# Nanobody Mutations at the Interface with a Peptidase C39-like Protein

The target was a peptidase C39-like domain-containing protein from Pseudomonadota.

Target sequence: MRYDVPLIAQTTGMGCWAASIAMILGWKNQASFDPSLIAANPGGTNYVPSLTNGLDPNDRYILQRNGFAVEEPACYTPSAITALVDHYGPLWLAGLVPLSGVAHPVPHIRVVTGFEGGQVYINDPWPVHSGSRYTRSFQTIFVGQMETLGATELSQPAPIYLAHLATSSAFG

Starting nanobody, numbered sequentially along the chain: EVKLVESGGGLVQPGGSLRLSCAASGSLSDLFAVGWYRQTPGKQRDLVADIAAFSYIVYGDSVKGRFTISRDNTKNTVYLQMNSLKPEDTAVYYCYGLDDDQEKYWGQGTQVTVSS

In silico complex, binder last:
Amino acid sequence: MRYDVPLIAQTTGMGCWAASIAMILGWKNQASFDPSLIAANPGGTNYVPSLTNGLDPNDRYILQRNGFAVEEPACYTPSAITALVDHYGPLWLAGLVPLSGVAHPVPHIRVVTGFEGGQVYINDPWPVHSGSRYTRSFQTIFVGQMETLGATELSQPAPIYLAHLATSSAFG
Amino acid sequence: EVKLVESGGGLVQPGGSLRLSCAASGSLSDLFAVGWYRQTPGKQRDLVADIAAFSYIVYGDSVKGRFTISRDNTKNTVYLQMNSLKPEDTAVYYCYGLDDDQEKYWGQGTQVTVSS
């Protein structure tokens, strides 16, 4: 399944989390969303996320208040990802990602807009003010980048790697 | 616009320690990445240590376990603690910053010499 998700660039270096939420909300509501409005009312329990401070990878509150469900950390199979995309729509996905202009991979959040034919379709809020669209293999996105982030020292006992809207993408 | 000024370089014996400081004229919290590179004559600058998005830290392979990068946003300063120094660590050390627009900023450099 593949969705037509509007590309919304991050507006700051630490704003990928907010831009990715905005893309999925914009897809659901067929409207443009401003990542700064999402960050202006973050409402965290242990950390107040912002466009300058980023998101606490273990604080689910900002995702849940925006209507997202957070999936438990796992080594997802291609069939599991197919089921999530087909049922819930685009995915909010964290990973250890090589970014253009940056010397090494960093923790970064992007939108999975589709998964079909073994290809993961991505709307990336980076570069700042531009964003980008591309496709990569399942192995690259989920094993090489999502699972690799899970192995870093930044990981917490209950990390957030994958989220999506809590309601089905079917006629609802 | 950010200006970076290094300090703390000098001459030290093998096995010794130094602490480098990098003072920024702008807010360090506005930079996407900050860190340290070093350069020997005739070579390209090599990554020593970097603090990037989500406070993600990377070290060059030759300095892992011996060097520690940190930053203090209230003092607007990046530090490099260098322990167990070797003659191979002799270089000019540059403070480095990358902003959200992918513009790169370099300090003027500070010489570190490890010699008996």
């Amino acid at each position: 399944m593949r969705y037509d998700v509007p590309l919304i660039a991050q507006t700051t270096g630490m704003g990928c989390w907010a831009a990715s939420i905005a893309m999925i909300l914009g897809w659901k509501n067929q409207a443009s969303f401003d990542p700064s409005l999402i960050a202006a009312n973050p409402g965290g329990t242990n950390y107040v996320p912002s466009l300058t401070n980023g998101l606490d990878p273990n604080d689910r509150y900002i995702l849940q208040r925006n209507g997202f469900a957070v999936e438990e950390p796992a080594c997802y199979t291609p069939s599991a990802i197919t089921a999530l995309v087909d049922h819930y729509g685009p995915l909010w996905l964290a990973g250890l990602v090589p970014l253009s202009g940056v010397a090494h991979p960093v923790p970064h959040i992007r939108v999975v807009t589709g998964f079909e034919g073994g290809q993961v379709y991505i709307n990336d809020p980076w570069p700042v003010h531009s964003g980008s669209r591309y496709t990569r293999s399942f192995q690259t996105i989920f094993v090489g980048q999502m699972e690799t982030l899970g192995a870093t020292e930044l990981s917490q006992p209950a990390p957030i790697y994958l989220a999506h809207l809590a309601t089905s993408s079917a006629f609802g | 616009e950010v200006k970076l000024v290094e300090s703390g370089g000098g001459l030290v014996q093998p096995g010794g320690s130094l602490r480098l400081s990098c003072a920024a004229s702008g807010s360090l919290s506005d930079l996407f990445a900050v860190g340290w590179y070093r350069q020997t004559p005739g070579k390209q600058r090599d990554l020593v240590a970097d603090i990037a998005a989500f406070s993600y830290i990377v070290y060059g392979d030759s300095v892992k376990g011996r060097f520690t990068i940190s930053r203090d946003n209230t003092k607007n300063t990046v530090y490099l603690q260098m322990n167990s120094l070797k003659p191979e660590d002799t270089a000019v050390y540059y403070c480095y910053g990358l902003d959200d627009d992918q513009e790169k900023y370099w300090g003027q450099g500070t010489q570190v010499t490890v010699s008996s």

All structures and binding outcomes described here were predicted computationally, not measured.

## Ile56 and Gly100

The nanobody received isoleucine in place of Tyr56 (CDR2) and glycine in place of Asp100 (CDR3). The tyrosine had touched target Leu96, His104, Pro107, Thr152 and Leu154, while the aspartate had contacted target Thr12 and hydrogen-bonded to the Gly13 backbone.

The calculation strongly disfavored this variant and gave it no reliable placement. Losing either a broad ring or a polar anchor could have been responsible.

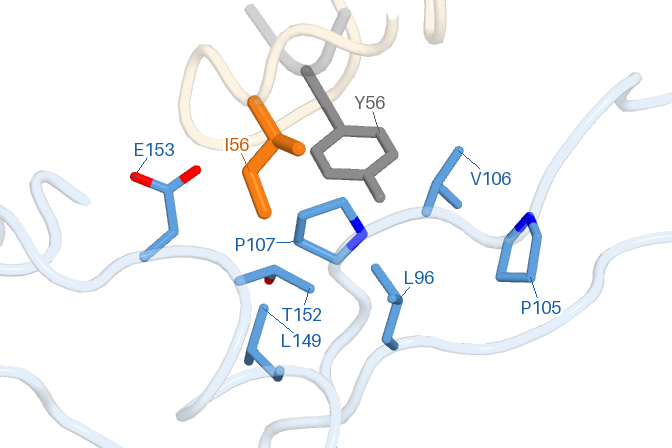
Isoleucine (orange) in place of Tyr56 (gray), with target residues (blue) including Leu96, Val106 and Pro107. Throughout, dashed lines are the polar contacts of just the one model drawn; the text follows the consensus of the predictions, so the two can differ.

## Ile54 and Arg102

This variant had isoleucine in place of Phe54, which had touched target Met14, Cys16, Gly54, Leu55 and Pro107, and arginine in place of Gln102, which had rested against target Trp126.

Predicted binding was stronger, and the variant became the parent sequence. Ile54 retained only the Met14 contact, but Arg102 reached target Trp126 and Pro127 and hydrogen-bonded to target Ser100. Arginine's length and hydrogen-bond donors may have suited these loops, although neither mutation was tested alone.

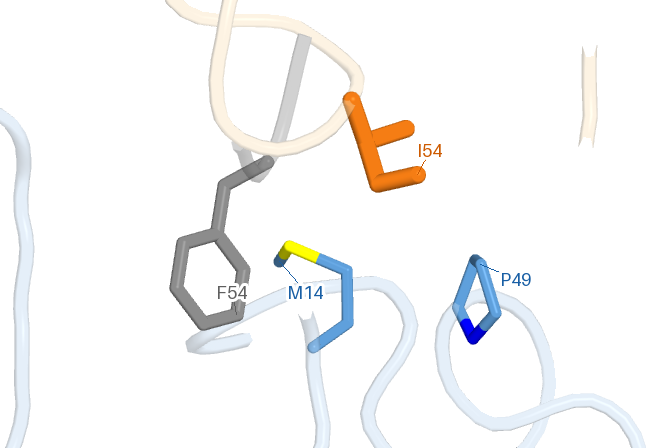
Isoleucine in place of Phe54 near target Met14 and Pro49, with the earlier nanobody superimposed on the new pose.

## Tyr32, Val52, Phe54 and Tyr100

Tyrosine was put in place of both Phe32 (CDR1) and Asp100, valine in place of Ala52, and phenylalanine in place of Ile54. Phe32 had contacted target Gly13, Met14, Val102 and Trp126, and Asp100 had bonded to Gly13. Ala52 had grazed target Val106, and Ile54 had touched Met14.

The variant ranked far lower. Val52 packed against target His104 and Val106 and Tyr100 reached target Val128, but Phe54 made little contact and the Gly13 hydrogen bond disappeared. The added packing perhaps could not compensate for that bond.

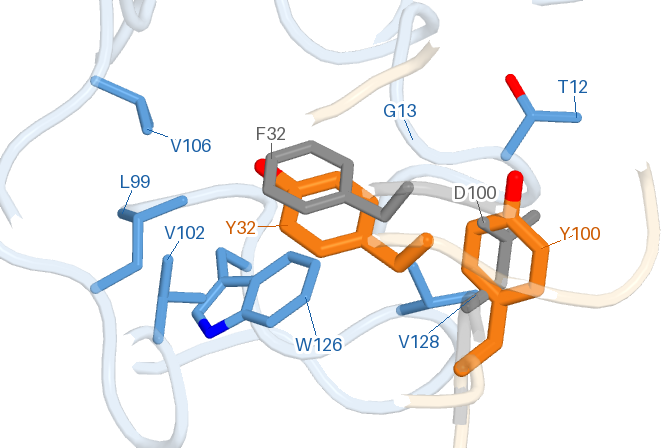
Tyrosines in place of Phe32 and Asp100, with target Thr12, Gly13, Val102, Trp126 and Val128.

## Arg50 and Val100

The mutations were arginine in place of Asp50, which had brushed target Ala103 and His104, and valine in place of Asp100, the partner of target Thr12 and Gly13.

This pair came out far behind in the prediction, without a dependable pose. Arginine reversed the charge and may have crowded His104, while valine's side chain could not hydrogen-bond.

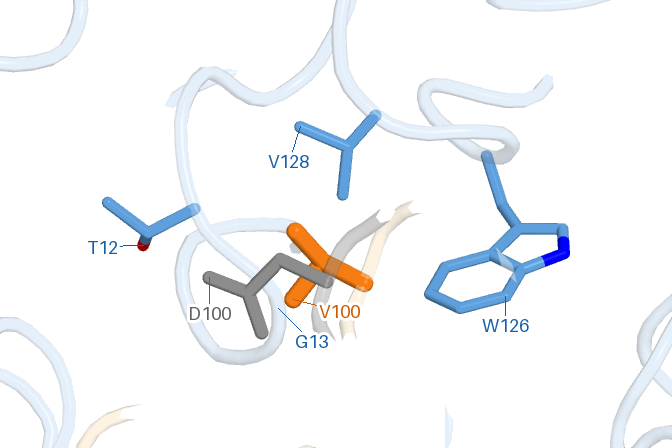
Valine in place of Asp100, superimposed on the parent's pose near target Thr12 and Gly13.

## Leu53, Ile56, Thr58 and Tyr102

CDR2 received leucine in place of Ala53, isoleucine in place of Tyr56 and threonine in place of Val58. These positions had touched, respectively, target Met14; target Leu96, Val106 and Pro107; and target His104. CDR3 received tyrosine in place of Arg102, which had bonded to target Ser100.

The variant badly underperformed in silico, and its placement was uncertain. Removing both the ring at position 56 and the arginine may have weakened two parts of the interface together.

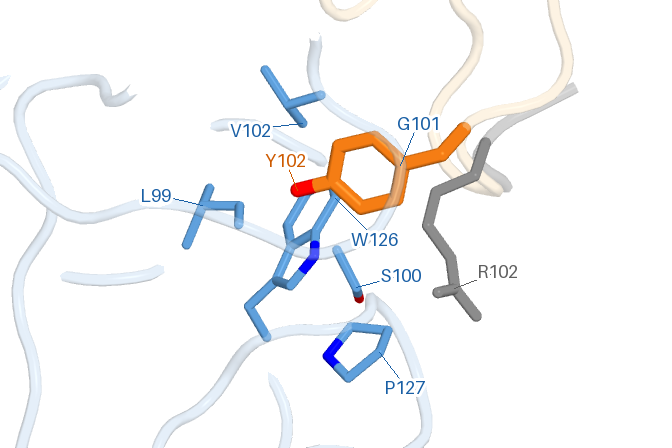
Tyrosine in place of Arg102, overlaid on the parent's pose near target Ser100, Trp126 and Pro127.

## Met56 and Arg96

Methionine was introduced in place of Tyr56, which had lain against target Leu96, Val106 and Pro107, and arginine in place of the nanobody's Tyr96, which had no consistent target contact.

Predicted binding was much weaker, and no credible complex emerged. Flexible methionine may have been a poor substitute for a flat ring, or arginine may have disturbed the base of CDR3.

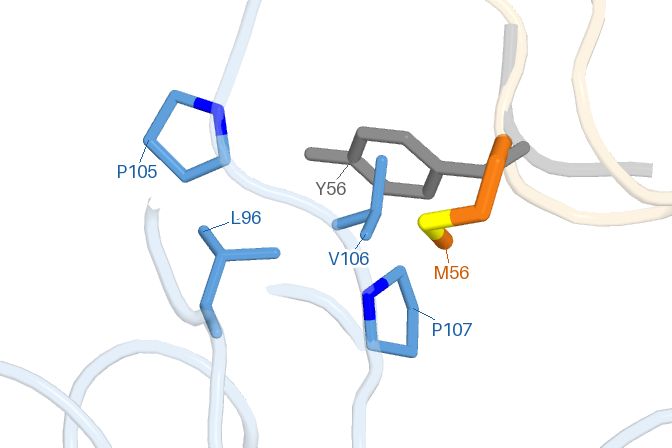
Methionine in place of Tyr56, overlaid on the parent's pose near target Leu96, Val106 and Pro107.

## Phe56 and Tyr58

This variant carried phenylalanine in place of Tyr56, the neighbor of target Leu96, Val106 and Pro107, and tyrosine in place of Val58, the neighbor of target His104.

It was favored by the calculation and became the parent sequence. Phe56 kept those contacts and added His104, which Tyr58 also touched. The hydroxyl at position 56 appeared dispensable here, and two aromatic rings plausibly enclosed the histidine more effectively.

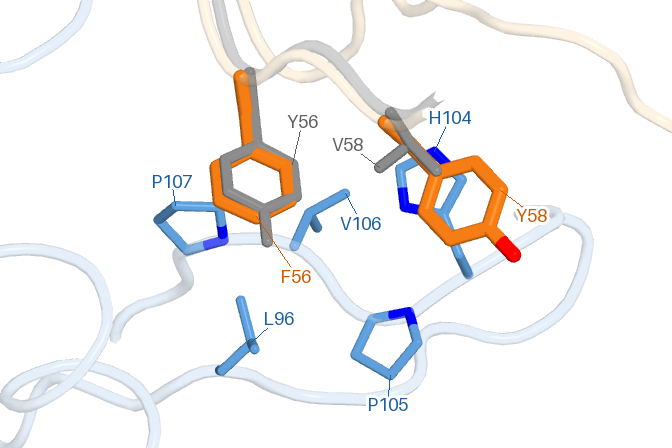
Phenylalanine in place of Tyr56 and tyrosine in place of Val58, beside target Leu96, His104, Val106 and Pro107.

## Thr58 and Ile102

Threonine was put in place of Tyr58, which had packed against target His104, and isoleucine in place of Arg102, which had engaged target Ser100, Trp126 and Pro127.

The variant ranked much lower. Thr58 hydrogen-bonded to His104, but Phe56 lost touch with that histidine. Ile102 contacted target Gly101 and Trp126, giving up Ser100 and Pro127. The new bond apparently did not offset these losses.

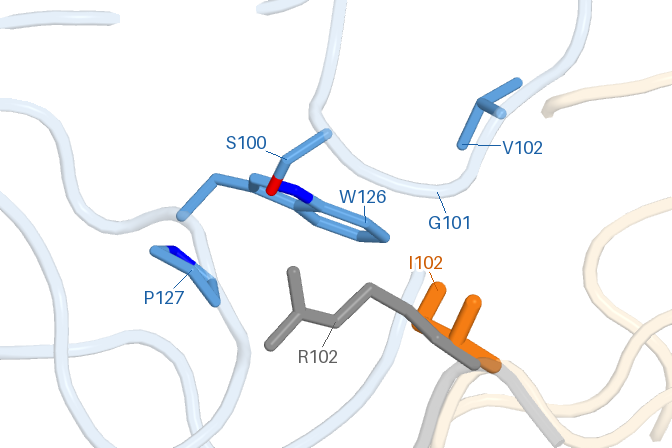
Isoleucine in place of Arg102, with target Ser100, Gly101, Trp126 and Pro127.

## Leu32, Ile53, Phe58 and Gln98

The nanobody received leucine in place of Phe32, isoleucine in place of Ala53, phenylalanine in place of Tyr58 and glutamine in place of Leu98. Phe32 had touched target Gly13, Met14, Val102 and Trp126, and the other three had touched target Met14, His104 and Val102, respectively.

The calculation heavily disfavored the combination, leaving its pose unresolved. Reduced nonpolar packing around target Val102 was one possible cause, and crowding at position 53 another.

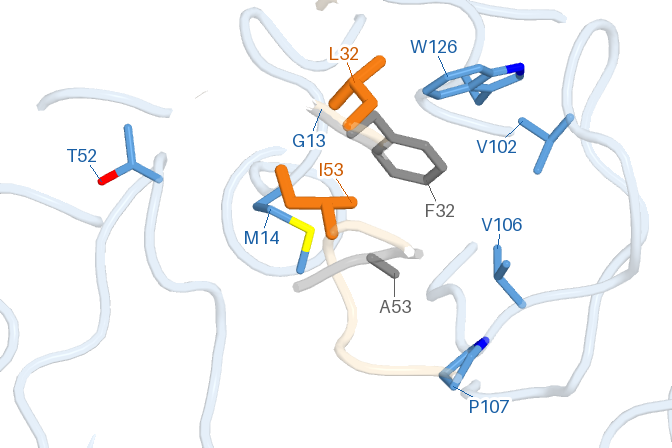
Leucine in place of Phe32 and isoleucine in place of Ala53, superimposed on the parent's pose near target Met14, Val102 and Trp126.

## Ser50, Gly54, Tyr56 and Ser99

Serine was introduced in place of both Asp50 and Asp99, glycine in place of Ile54, and tyrosine in place of Phe56. Asp50 had hydrogen-bonded to target His104, whereas Asp99 had no stable contact. Ile54 had touched target Met14 and Asn53, and Phe56 had covered target Leu96, His104, Val106 and Pro107.

This variant outperformed the parent sequence in silico and replaced it. Ser50 kept the hydrogen bond, Tyr56 kept the packing, and Ser99 remained unengaged. Contact with Met14 largely vanished, while the nanobody's Ala53 met Val106. These contacts did not clearly explain the gain, though shedding two negative charges or making CDR2 more flexible may have helped.

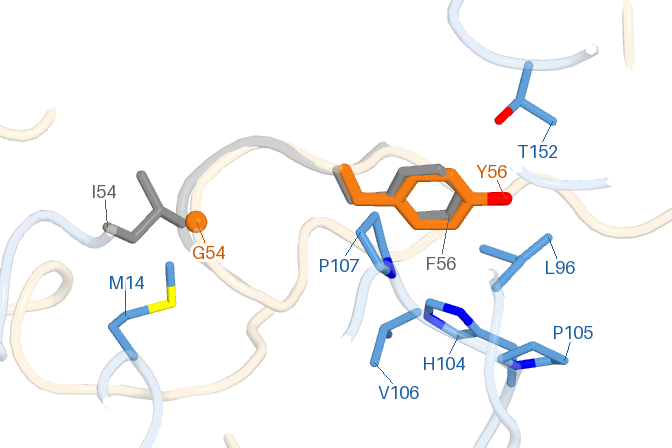
Tyrosine in place of Phe56 and glycine in place of Ile54, with target Met14, Leu96, His104 and Pro107.

## Pro56, Pro98, Asn100 and Lys102

The mutations were proline in place of both Tyr56 and Leu98, asparagine in place of Asp100, and lysine in place of Arg102. The original residues had engaged, respectively, the target patch around Pro107 and target Val102, Gly13 and Ser100.

Predicted binding was far weaker, with no trustworthy pose. The prolines could have distorted both CDRs, so little could be concluded about the two milder mutations.

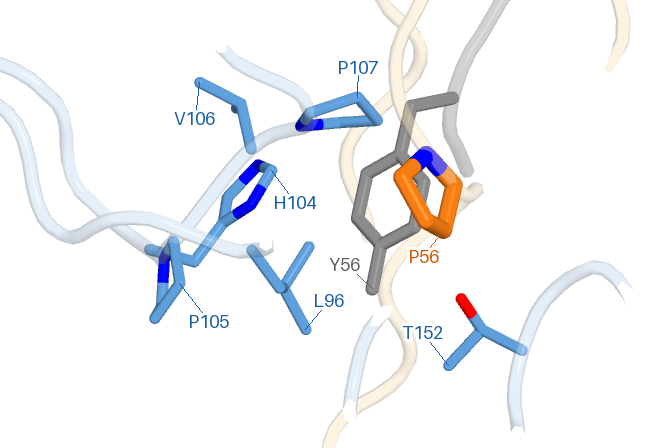
Proline in place of Tyr56, overlaid on the parent's pose near target Leu96, His104 and Pro107.

## Phe56 and Ile58

This variant had phenylalanine in place of Tyr56 and isoleucine in place of Tyr58. Both tyrosines had touched target His104, and Tyr56 also target Leu96, Val106 and Pro107.

It came out far behind in the prediction and could not be placed reliably. Phe56 had been accepted earlier, which cast suspicion on Ile58. However, the similar valine had once served there, so the effect may have depended on neighboring residues.

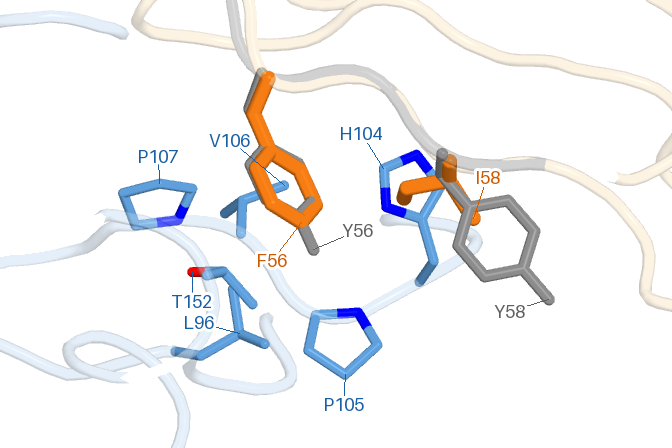
Phenylalanine in place of Tyr56 and isoleucine in place of Tyr58, superimposed on the parent's pose near target His104 and Pro107.

## Tyr32 and Tyr100

Tyrosine was put in place of Phe32, which had contacted target Gly13, Val102 and Trp126, and in place of Asp100, which had touched target Thr12 and bonded to Gly13.

The variant ranked lower. Tyr32 retained Val102 and Trp126, and Tyr100 touched target Thr12 and Val128, but both lost Gly13. The missing backbone hydrogen bond again offered a likely explanation.

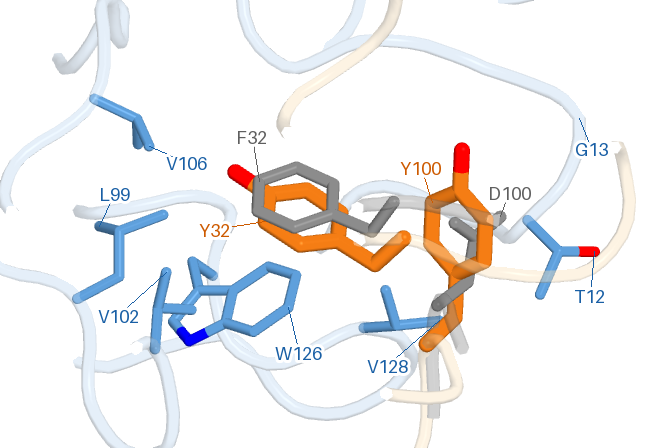
Tyrosines in place of Phe32 and Asp100, near target Thr12, Gly13, Trp126 and Val128.

## Tyr32, Asn50, Thr56 and Arg98

The nanobody received tyrosine in place of Phe32, asparagine in place of Ser50, threonine in place of Tyr56 and arginine in place of Leu98. Phe32 and Leu98 had shared target Val102, while Ser50 and Tyr56 had shared target His104.

The calculation strongly disfavored this variant and found no convincing arrangement. Threonine was probably too small to replace the ring, and arginine brought charge to a nonpolar contact.

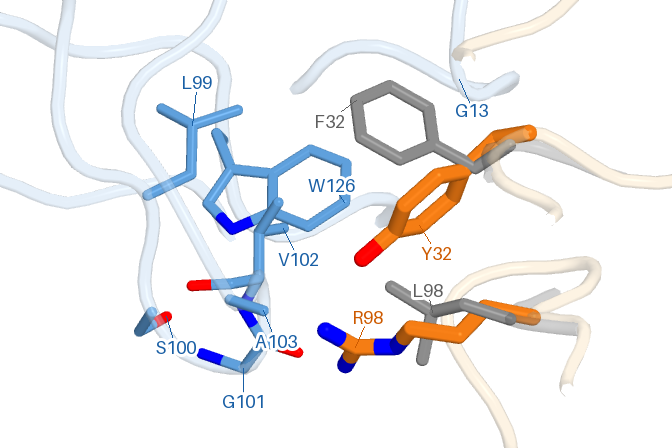
Tyrosine in place of Phe32 and arginine in place of Leu98, overlaid on the parent's pose near target Val102 and Trp126.

## Trp56 and Arg58

Tryptophan was introduced in place of Tyr56, which had spanned target Leu96, His104, Val106 and Pro107, and arginine in place of Tyr58, which had adjoined His104.

The pair underperformed by a wide margin in silico, with no reliable pose. Tryptophan may have been too bulky, or arginine's positive charge unsuitable beside the histidine.

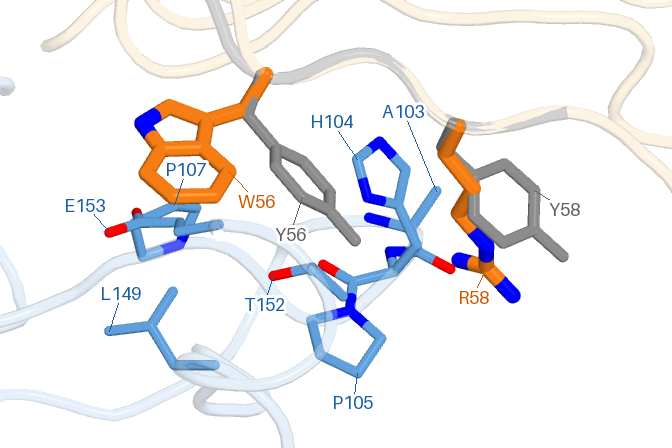
Tryptophan in place of Tyr56 and arginine in place of Tyr58, superimposed on the parent's pose near target His104, Pro105 and Pro107.

## The final sequence and the target's preferences

The best design carried serine in place of both Asp50 and Asp99, glycine in place of Phe54, tyrosine in place of Val58 and arginine in place of Gln102. Its predicted binding was far stronger than that of the starting nanobody, and its interface was modelled with confidence.

Final sequence: EVKLVESGGGLVQPGGSLRLSCAASGSLSDLFAVGWYRQTPGKQRDLVASIAAGSYIYYGDSVKGRFTISRDNTKNTVYLQMNSLKPEDTAVYYCYGLSDDREKYWGQGTQVTVSS

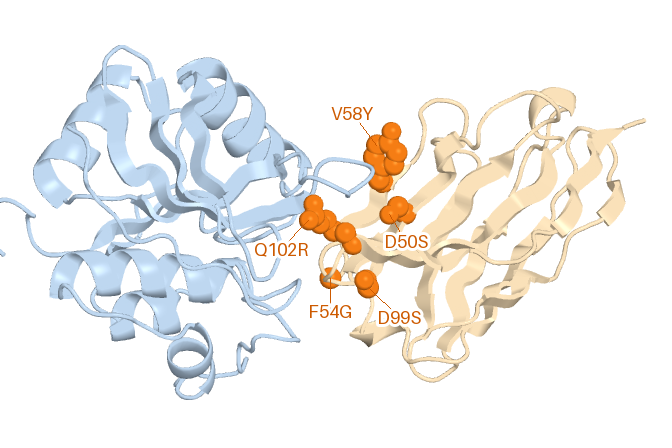
The final complex, with the target pale blue, the nanobody pale orange and side chains differing from the start as orange spheres.

The predictions favored tyrosine or phenylalanine at nanobody position 56, against target Leu96, His104, Val106 and Pro107. Around the histidine they favored Tyr58 and a compact hydrogen-bonding residue at position 50, alongside framework Leu47. Nonpolar Phe32 and Leu98 covered target Val102, Asp100 bonded to the target's Gly13 backbone, and long, polar Arg102 linked target Ser100 with Trp126 and Pro127. Position 54 needed no side chain, and position 99 no charge.

Mutations always came in combination, so individual preferences remained inferences. On that basis, the predictions argued against replacing Phe32 or Asp100, enlarging Ala53, putting polar residues or proline at position 98, and using anything tested other than tyrosine or phenylalanine at position 56.